Student: The target is a protein containing a polynucleotide kinase (PNKP) phosphatase domain: MNTLLPAAVLVDIDGTLAARVTDRSPYDWHRVGEDAPVAAVVTVVRALHAAGHRIVVVSGRDDECRRQTESWLTHHLDVPYDELLMRRARDNRRDAVVKRELYKRHIRDRYDVQFVLDDRDQVVRMWRELGLVCFQVAPGNF

The starting binder is a nanobody: QVQLQESGGGLVQAGGSLRLSCAASGNTLSDKLMGWYRQAPGKEREFVAAIYPDGITDYADSVKGRFTISRDNAKNTVYLQMNSLKPEDTAVYYCASFLNGYWGQGTQVTVSS

Predicted structure:
């Protein structure tokens, strides 16, 4: 525990905060605004922020949809998050690899991470290998 | 260490106008996604308006055409111009810096019929 860094929670988007409810493919980045919020997860994240945790959003979405993702978060999460960390355009590495790199580059030395909310099995395993507590919010065998 | 201070709230008759200000100290707001939210008594906080670093804006349907968000980088301040106010606009209005993780303290807007 590093009490000199602000306490934070890492939160995934797809399958965690947001669910596809239309016919869009998971790669139709321009259509992410059609997704519905997962009410239970949004409620938990709002409560965590109200309790003083910083919220860091970590997504495997391609940053080509950064604007659409920001708009979605402002309309549905309505929590002033600290960061929105995304996959760079044309980075085709596995989600766990991308998120591990985002953690090491942007999170590890800036936040005292309390736990992570995520859903995908591979990524949940990666967070736990880094020594972080991860709450898996939905089945994620993909 | 960003501090956000809202001002400009008050009592106004329906159909009137107010201009809210959100002044920041600490970090510069010019490269941040900034927003306004509001919360009426007994209701959940709701999105009102947002302004992106490039100046693009976004609004809740309930305020489109009546409210305008803008930014003055020289004053490190974000504004919400509220026209054609209705009693349902009565709420505490909060400024938020999304990429800094902070709320302001809020300013009360009361619209009388």
């Amino acid at each position: 525990m590093n009490t000199l860094l602000p306490a934070a929670v890492l939160v995934d988007i797809d399958g965690t905060l947001a669910a596809r409810v239309t016919d869009r493919s998971p790669y139709d980045w321009h259509r992410v605004g059609e997704d519905a919020p997962v009410a239970a997860v949004v409620t938990v994240v709002r409560a965590l922020h109200a309790a003083g945790h910083r919220i860091v959003v970590v997504s495997g979405r391609d940053d080509e949809c950064r604007r659409q993702t920001e708009s979605w978060l402002t309309h549905h999460l309505d929590v002033p998050y600290d960061e929105l960390l995304m996959r760079r355009a044309r980075d085709n590495r596995r989600d766990a690899v991308v998120k591990r790199e985002l953690y090491k580059r942007h999170i590890r030395d800036r936040y005292d991470v309390q736990f992570v909310l995520d859903d995908r099995d591979q990524v949940v395993r990666m967070w736990r290998e880094l020594g972080l507590v991860c709450f898996q919010v939905a089945p994620g065998n993909f | 260490q960003v501090q956000l201070q809202e001002s400009g709230g008050g009592l106004v008759q329906a159909g009137g106008s107010l201009r809210l200000s959100c002044a920041a100290s600490g970090n510069t707001l010019s490269d941040k996604l900034m927003g306004w939210y509001r919360q009426a008594p007994g209701k959940e906080r709701e999105f009102v308006a947002a302004i992106y670093p490039d100046g693009i804006t976004d609004y809740a349907d309930s305020v489109k055409g009546r409210f305008t968000i803008s930014r003055d980088n020289a004053k490190n301040t974000v504004y919400l111009q509220m026209n054609s106010l209705k009693p349902e606009d009565t709420a505490v209005y909060y400024c938020a810096s999304f990429l800094n993780g902070y709320w302001g303290q809020g300013t009360q807007v009361t619209v009388s019929s």

Where do they meet?

Tutor: Every structure and binding outcome here is predicted, not measured. Numbering runs sequentially along each chain, without an antibody scheme. The site includes the target's helical stretch from Arg66 to His75 and its loop from Asp78 to Asp82. The binder's CDR2 loop faces the helix, CDR3 lies near Pro80 and Tyr81, and framework residues touch both regions. Each design modifies the template, meaning the best so far.

Student: Do asparagine in place of the binder's Asp58 and leucine in place of Phe98 weaken or strengthen binding?

Tutor: They weaken predicted binding. Asp58 in CDR2 hydrogen-bonds to target Ser71 and His75, while Phe98 in CDR3 rests against target Thr74, Pro80 and Tyr81. The variant has no reliable pose. Losing either the charge or the ring could be responsible.

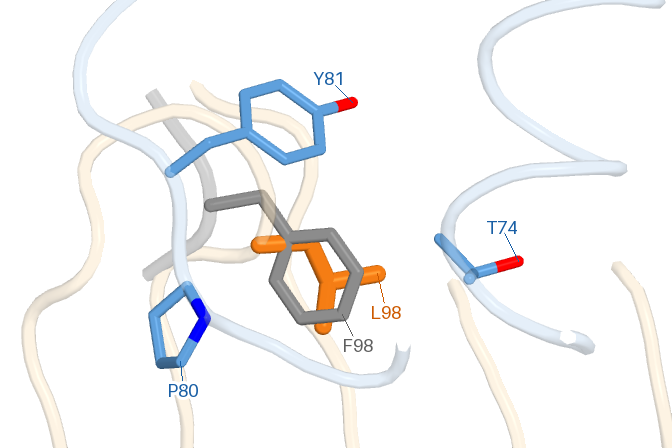
Leucine in place of Phe98, overlaid on the template's pose near Thr74, Pro80 and Tyr81, with the old side chain gray, the new orange and target residues blue. These views use one predicted model apiece and draw its polar contacts as dashes; the text counts only contacts that most of the models share.

Student: With phenylalanine in place of Leu33, valine in place of Phe98 and methionine in place of Gly101, how well does it bind?

Tutor: Probably less well. Leu33 in CDR1 touches target Glu70, and Gly101 skirts target His49 and Pro80. Valine may underfill the ring's space, or the larger residues may crowd, but the placement is too uncertain to tell.

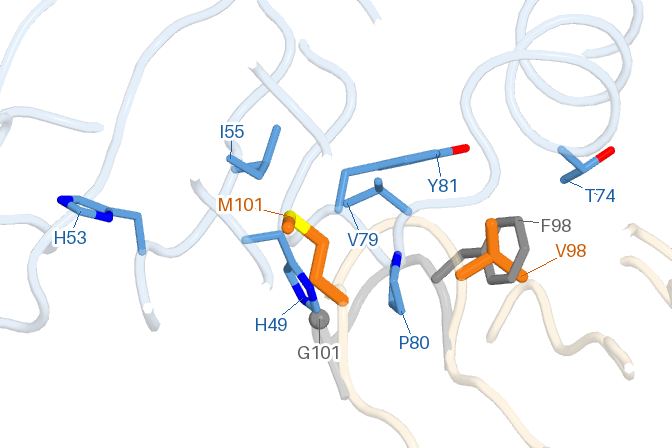
Valine at 98 and methionine at 101, overlaid near target His49, Thr74, Pro80 and Tyr81.

Student: What's the likely effect of tryptophan in place of Tyr52, aspartate in place of Asn100 and isoleucine in place of Tyr102?

Tutor: Likely a loss in binding, with no dependable pose. Tyr52 lies against target Arg67 and Glu70 and hydrogen-bonds to Ser71's backbone, which bulkier tryptophan may disturb. Isoleucine cannot make Tyr102's hydrogen bond to target Arg54, and Asn100 has little contact to lose.

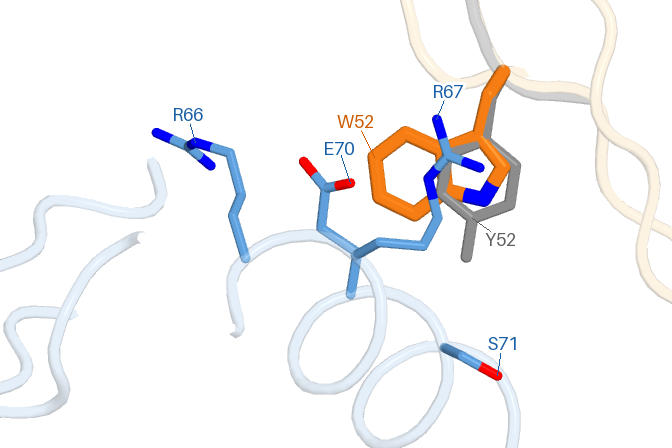
Tryptophan in place of Tyr52, overlaid near target Arg67, Glu70 and Ser71.

Student: A basic question: what do phenylalanine in place of Tyr52 and aspartate in place of Tyr102 do to affinity?

Tutor: They're predicted to reduce it, and the pose is uncertain. Phenylalanine keeps the ring but lacks the hydroxyl for bonding to target Ser71. That may matter, though the change at 102 prevents a clean test.

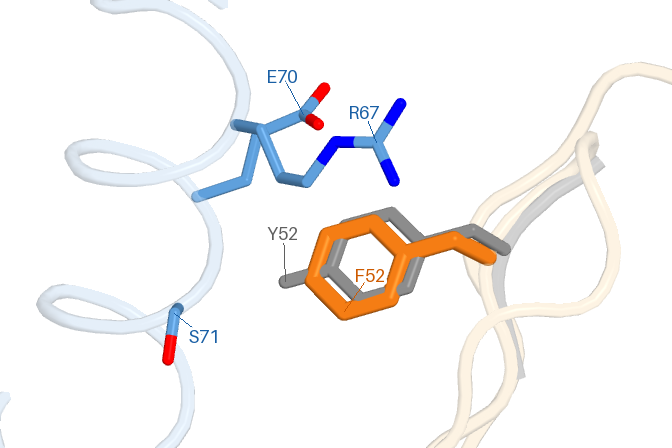
Phenylalanine in place of Tyr52, with target Arg67, Glu70 and Ser71.

Student: Do glutamate in place of Tyr52 and lysine in place of Ser97 weaken or strengthen binding?

Tutor: They weaken it in the prediction, leaving no convincing pose. Glutamate removes the ring and could put negative charge near target Glu70. Lysine adds bulk where Ser97 only grazes target Pro80 and Tyr81.

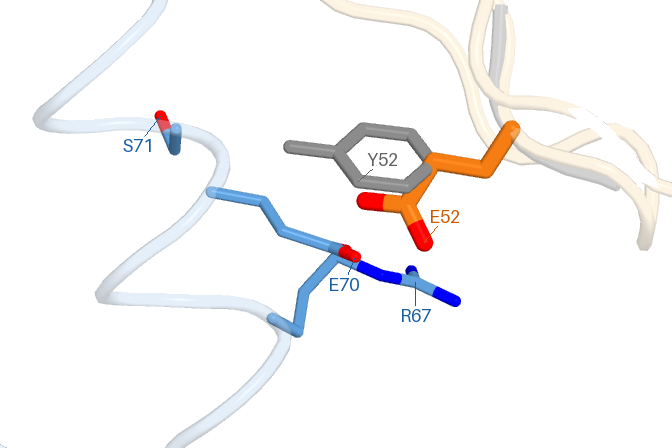
Glutamate in place of Tyr52, overlaid near target Arg67, Glu70 and Ser71.

Student: After valine in place of Tyr52 and glutamate in place of Leu99, how does it bind?

Tutor: Probably less well, with no clear placement. Valine has neither tyrosine's reach nor its hydroxyl. Leu99 brushes target Tyr81 and Asp82, so glutamate there might be repelled by the aspartate.

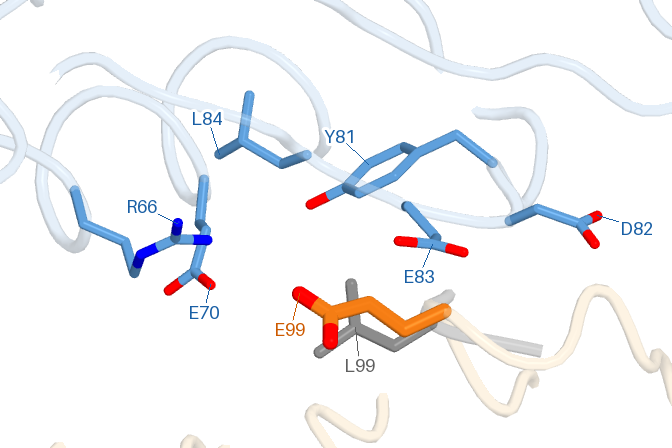
Glutamate in place of Leu99, with target Tyr81, Asp82 and Glu83.

Student: What's the likely effect of phenylalanine in place of Tyr52, histidine in place of Ser97 and serine in place of Gly101?

Tutor: Likely a loss, again without a trustworthy pose. Both CDR3 substitutions enlarge residues that scarcely meet the target. The recurring loss of Tyr52 suggests its ring and hydroxyl work together, although it never changes alone.

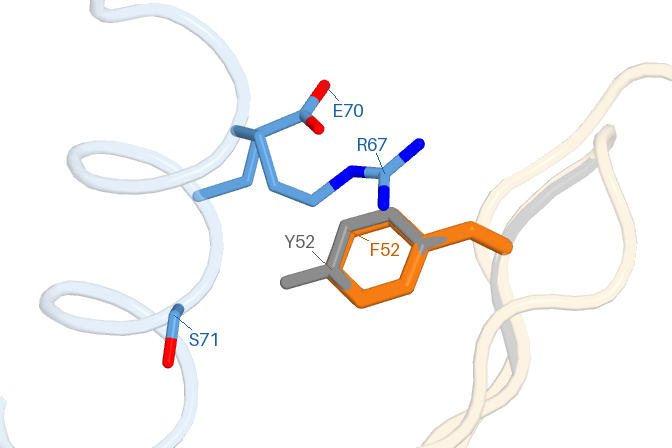
Phenylalanine in place of Tyr52, overlaid near target Arg67, Glu70 and Ser71.

Student: What do tyrosine in place of Ile56 and serine in place of Tyr102 do to affinity?

Tutor: They raise predicted affinity, and both enter the template. Tyr56 packs against target Arg67 as isoleucine does, and an aromatic face may suit arginine's flat, charged end better. Ser102 gives up the hydrogen bond to target Arg54 and just grazes Pro80, so that bond appears dispensable. The contacts don't settle which substitution helps.

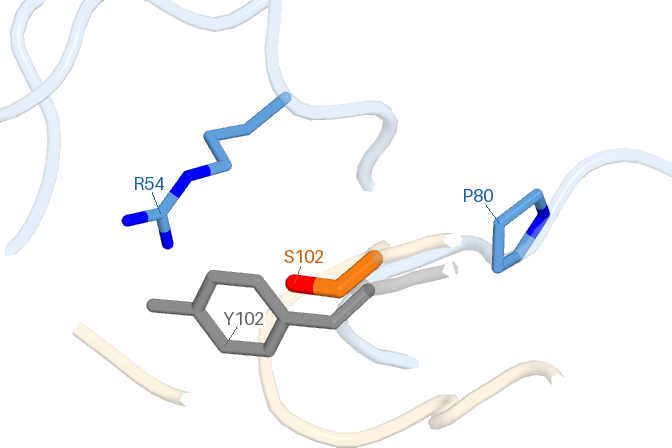
Serine in place of Tyr102, with target Arg54 and Pro80.

Student: Do isoleucine in place of Leu29, aspartate in place of Asn100 and tyrosine in place of Ser102 weaken or strengthen binding?

Tutor: They're expected to weaken it, and no firm pose emerges. Leu29 has no consistent target contact, Asn100 lightly touches target Arg54 and Asp82, and Tyr102 reverses an accepted substitution. These sparse contacts don't explain the loss.

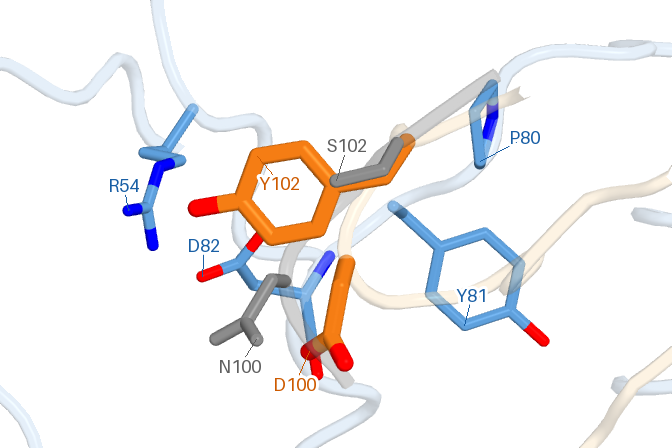
Aspartate at 100 and tyrosine at 102, overlaid near target Arg54, Pro80 and Asp82.

Student: With phenylalanine in place of both Leu33 and Tyr59, how well does it bind?

Tutor: Probably far less well, with no credible pose. In this template Leu33 only skims target Thr74 and Tyr81, and Tyr59 skims His75. A ring at 33 may crowd the interface, but such light contacts leave the large drop unexplained.

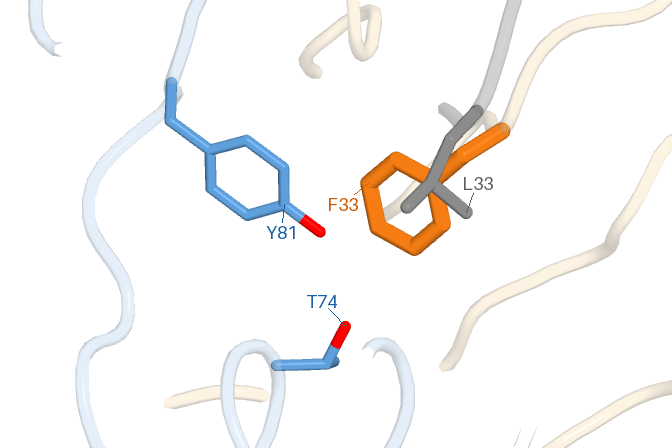
Phenylalanine in place of Leu33, with target Thr74 and Tyr81.

Student: What's the likely effect of tryptophan in place of Asp54 and phenylalanine in place of Tyr56?

Tutor: Likely a large loss, with the pose in doubt. Both binder residues meet target Arg67, Asp54 through a salt bridge and Tyr56 by packing. Tryptophan cannot pair charges, a plausible cause, though Tyr56's hydroxyl goes too.

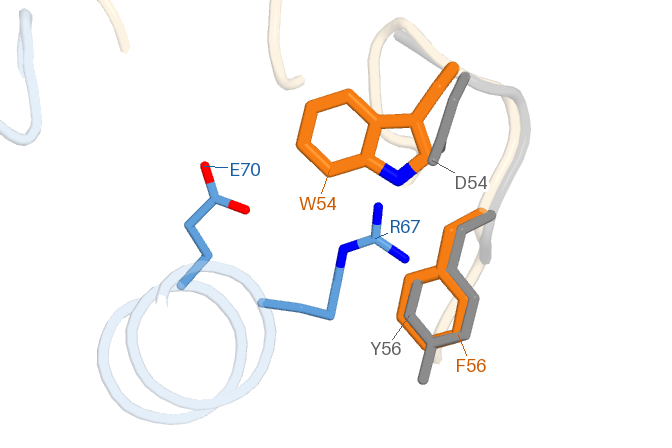
Tryptophan at 54 and phenylalanine at 56, overlaid near target Arg67 and Glu70.

Student: What do proline in place of Leu33 and glycine in place of Leu99 do to affinity?

Tutor: They raise predicted affinity greatly, and both join the template. Pro33 packs against target Glu70. Where Leu99 makes only glancing contact, Gly99 forms a backbone-to-backbone hydrogen bond with target Tyr81. Smaller residues may let the loops settle closer.

The binder's Tyr52 now packs on Ser71 and hydrogen-bonds to Thr74 instead of Ser71's backbone, and its Asp54 adds packing on Arg67. The gain comes despite losing binder Glu44's salt bridge to target Arg46 and Gly101's backbone bond to target His49.

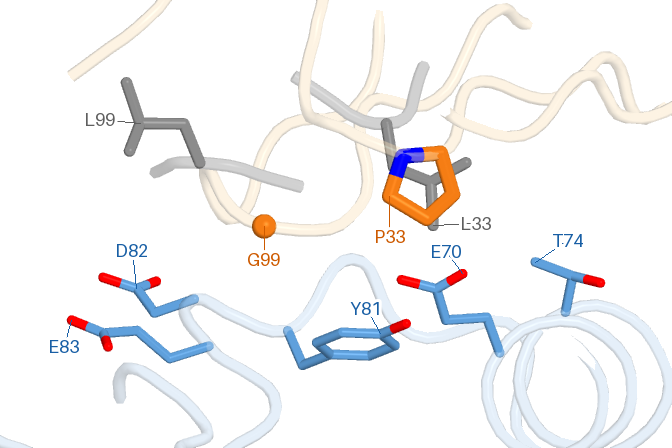
Proline at 33 and glycine at 99, with target Glu70, Thr74, Tyr81 and Asp82.

Student: Do tyrosine in place of Pro53, proline in place of Ala96 and aspartate in place of Asn100 weaken or strengthen binding?

Tutor: They strengthen predicted binding, and all three carry forward. Pro53 hardly reaches target Glu70, whereas Tyr53 lies against Arg66 and Arg67. Pro96 adds packing on target Pro80. Position 100 trades a backbone bond with target Tyr81 for one with Arg54. Asp100 also appears in two losing designs, so its own contribution is unclear.

Elsewhere, binder Lys32 gains a salt bridge to target Glu83, and both Lys32 and Phe98's backbone hydrogen-bond to the backbone of target Asp82. Phe98 loses contact with target Val79, and Gly101 its backbone bond with Tyr81.

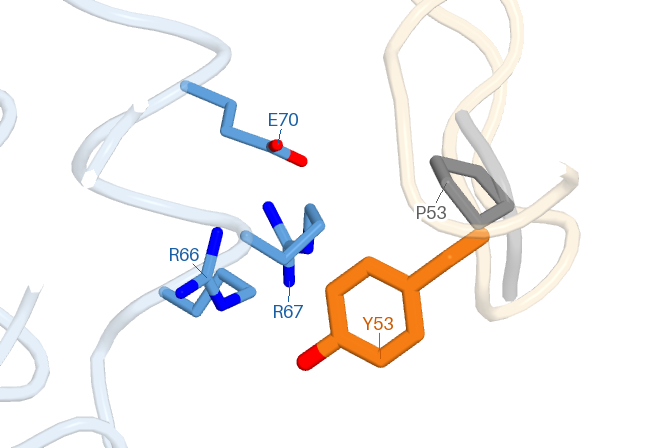
Tyrosine in place of Pro53, with target Arg66, Arg67 and Glu70.

Student: After glutamate in place of Asp31, asparagine in place of Tyr56 and isoleucine in place of Gly101, how does it bind?

Tutor: Probably much less well, with no reliable placement. Asp31 only brushes target Glu70, but asparagine removes a ring from target Arg67. Gly101's backbone again bonds to target His49 in this template, and branched isoleucine may not fit there.

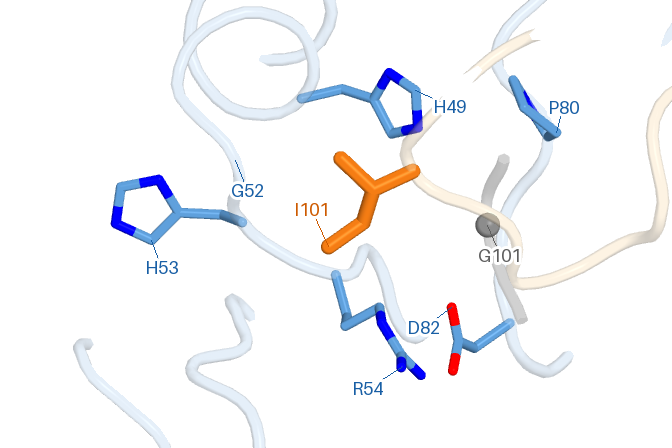
Isoleucine in place of Gly101, overlaid near target His49, Arg54 and Pro80.

Student: What's the likely effect of glutamine in place of Lys32 and aspartate in place of Phe98?

Tutor: Likely a large loss, and the pose is unresolved. Neutral glutamine cannot keep the salt bridge to target Glu83. Aspartate replaces the ring against target Thr74, Pro80 and Tyr81 with a charge that is probably costly to bury.

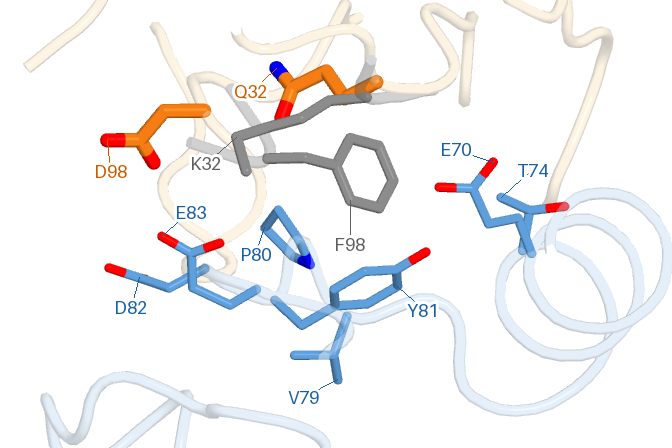
Aspartate at 98 and glutamine at 32, overlaid near target Pro80, Tyr81 and Glu83.

Student: What do serine in place of Tyr52 and leucine in place of Phe98 do to affinity?

Tutor: They sharply reduce predicted affinity, leaving no dependable pose. Serine keeps a hydroxyl but probably cannot reach target Thr74 or cover Arg67, Glu70 and Ser71. Leucine stays hydrophobic but lacks the broad face that meets target Pro80 and Tyr81.

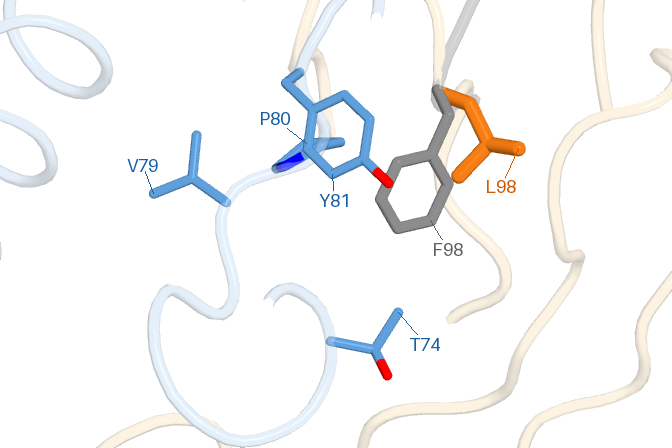
Leucine in place of Phe98, overlaid near target Thr74, Pro80 and Tyr81.

Student: Do arginine in place of Pro33, tryptophan in place of Tyr52 and arginine in place of Ser102 weaken or strengthen binding?

Tutor: They weaken predicted binding greatly, with no clear pose. Arginine at 33 could in principle pair with target Glu70, but it and tryptophan may overcrowd the helix. Ser102 has only a faint contact with target Pro80 to lose.

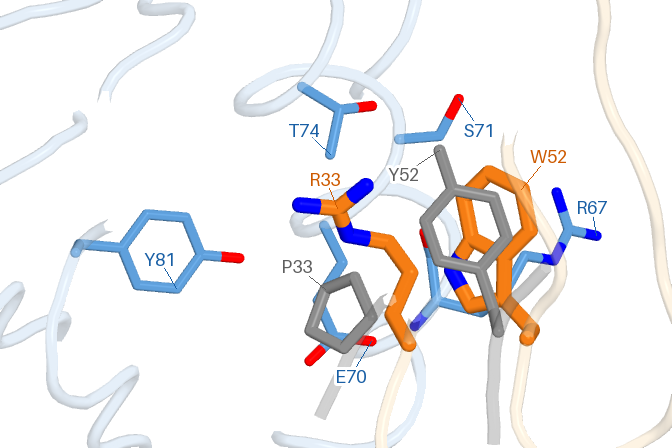
Tryptophan at 52 and arginine at 33, overlaid near target Arg67, Glu70 and Thr74.

Student: Which design is best overall?

Tutor: The one combining Pro33, Tyr53, Tyr56, Pro96, Gly99, Asp100 and Ser102. It has a confidently modelled interface and far better predicted binding than the start: QVQLQESGGGLVQAGGSLRLSCAASGNTLSDKPMGWYRQAPGKEREFVAAIYYDGYTDYADSVKGRFTISRDNAKNTVYLQMNSLKPEDTAVYYCPSFGDGSWGQGTQVTVSS

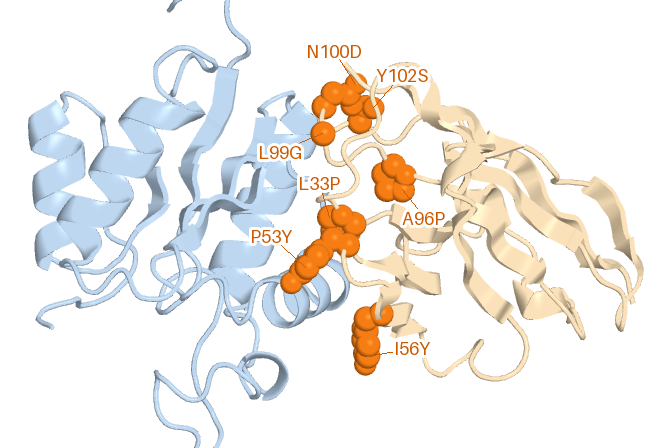
The final complex, with the target pale blue, the binder pale orange and side chains differing from the start as orange spheres.

Student: So what does this target want from a binder?

Tutor: The predictions favor tyrosines at binder positions 52, 53 and 56 around target Arg67, with Asp54 supplying the opposite charge. They favor Asp58 bonding to target Ser71 and His75, and Lys32 pairing with target Glu83. Phe98 and Pro96 cover target Pro80, while framework Tyr37, Phe47 and Trp103 support the patch from Thr74 to Pro80. Compact residues seem to suit 33, 99, 101 and 102, with CDR3 hydrogen-bonding through its backbone.

They argue against replacing Tyr52 or Phe98, removing the charges at 32, 54 or 58, and adding bulk at 33 or 101. Since every design changes several residues together, each single-position preference remains an inference.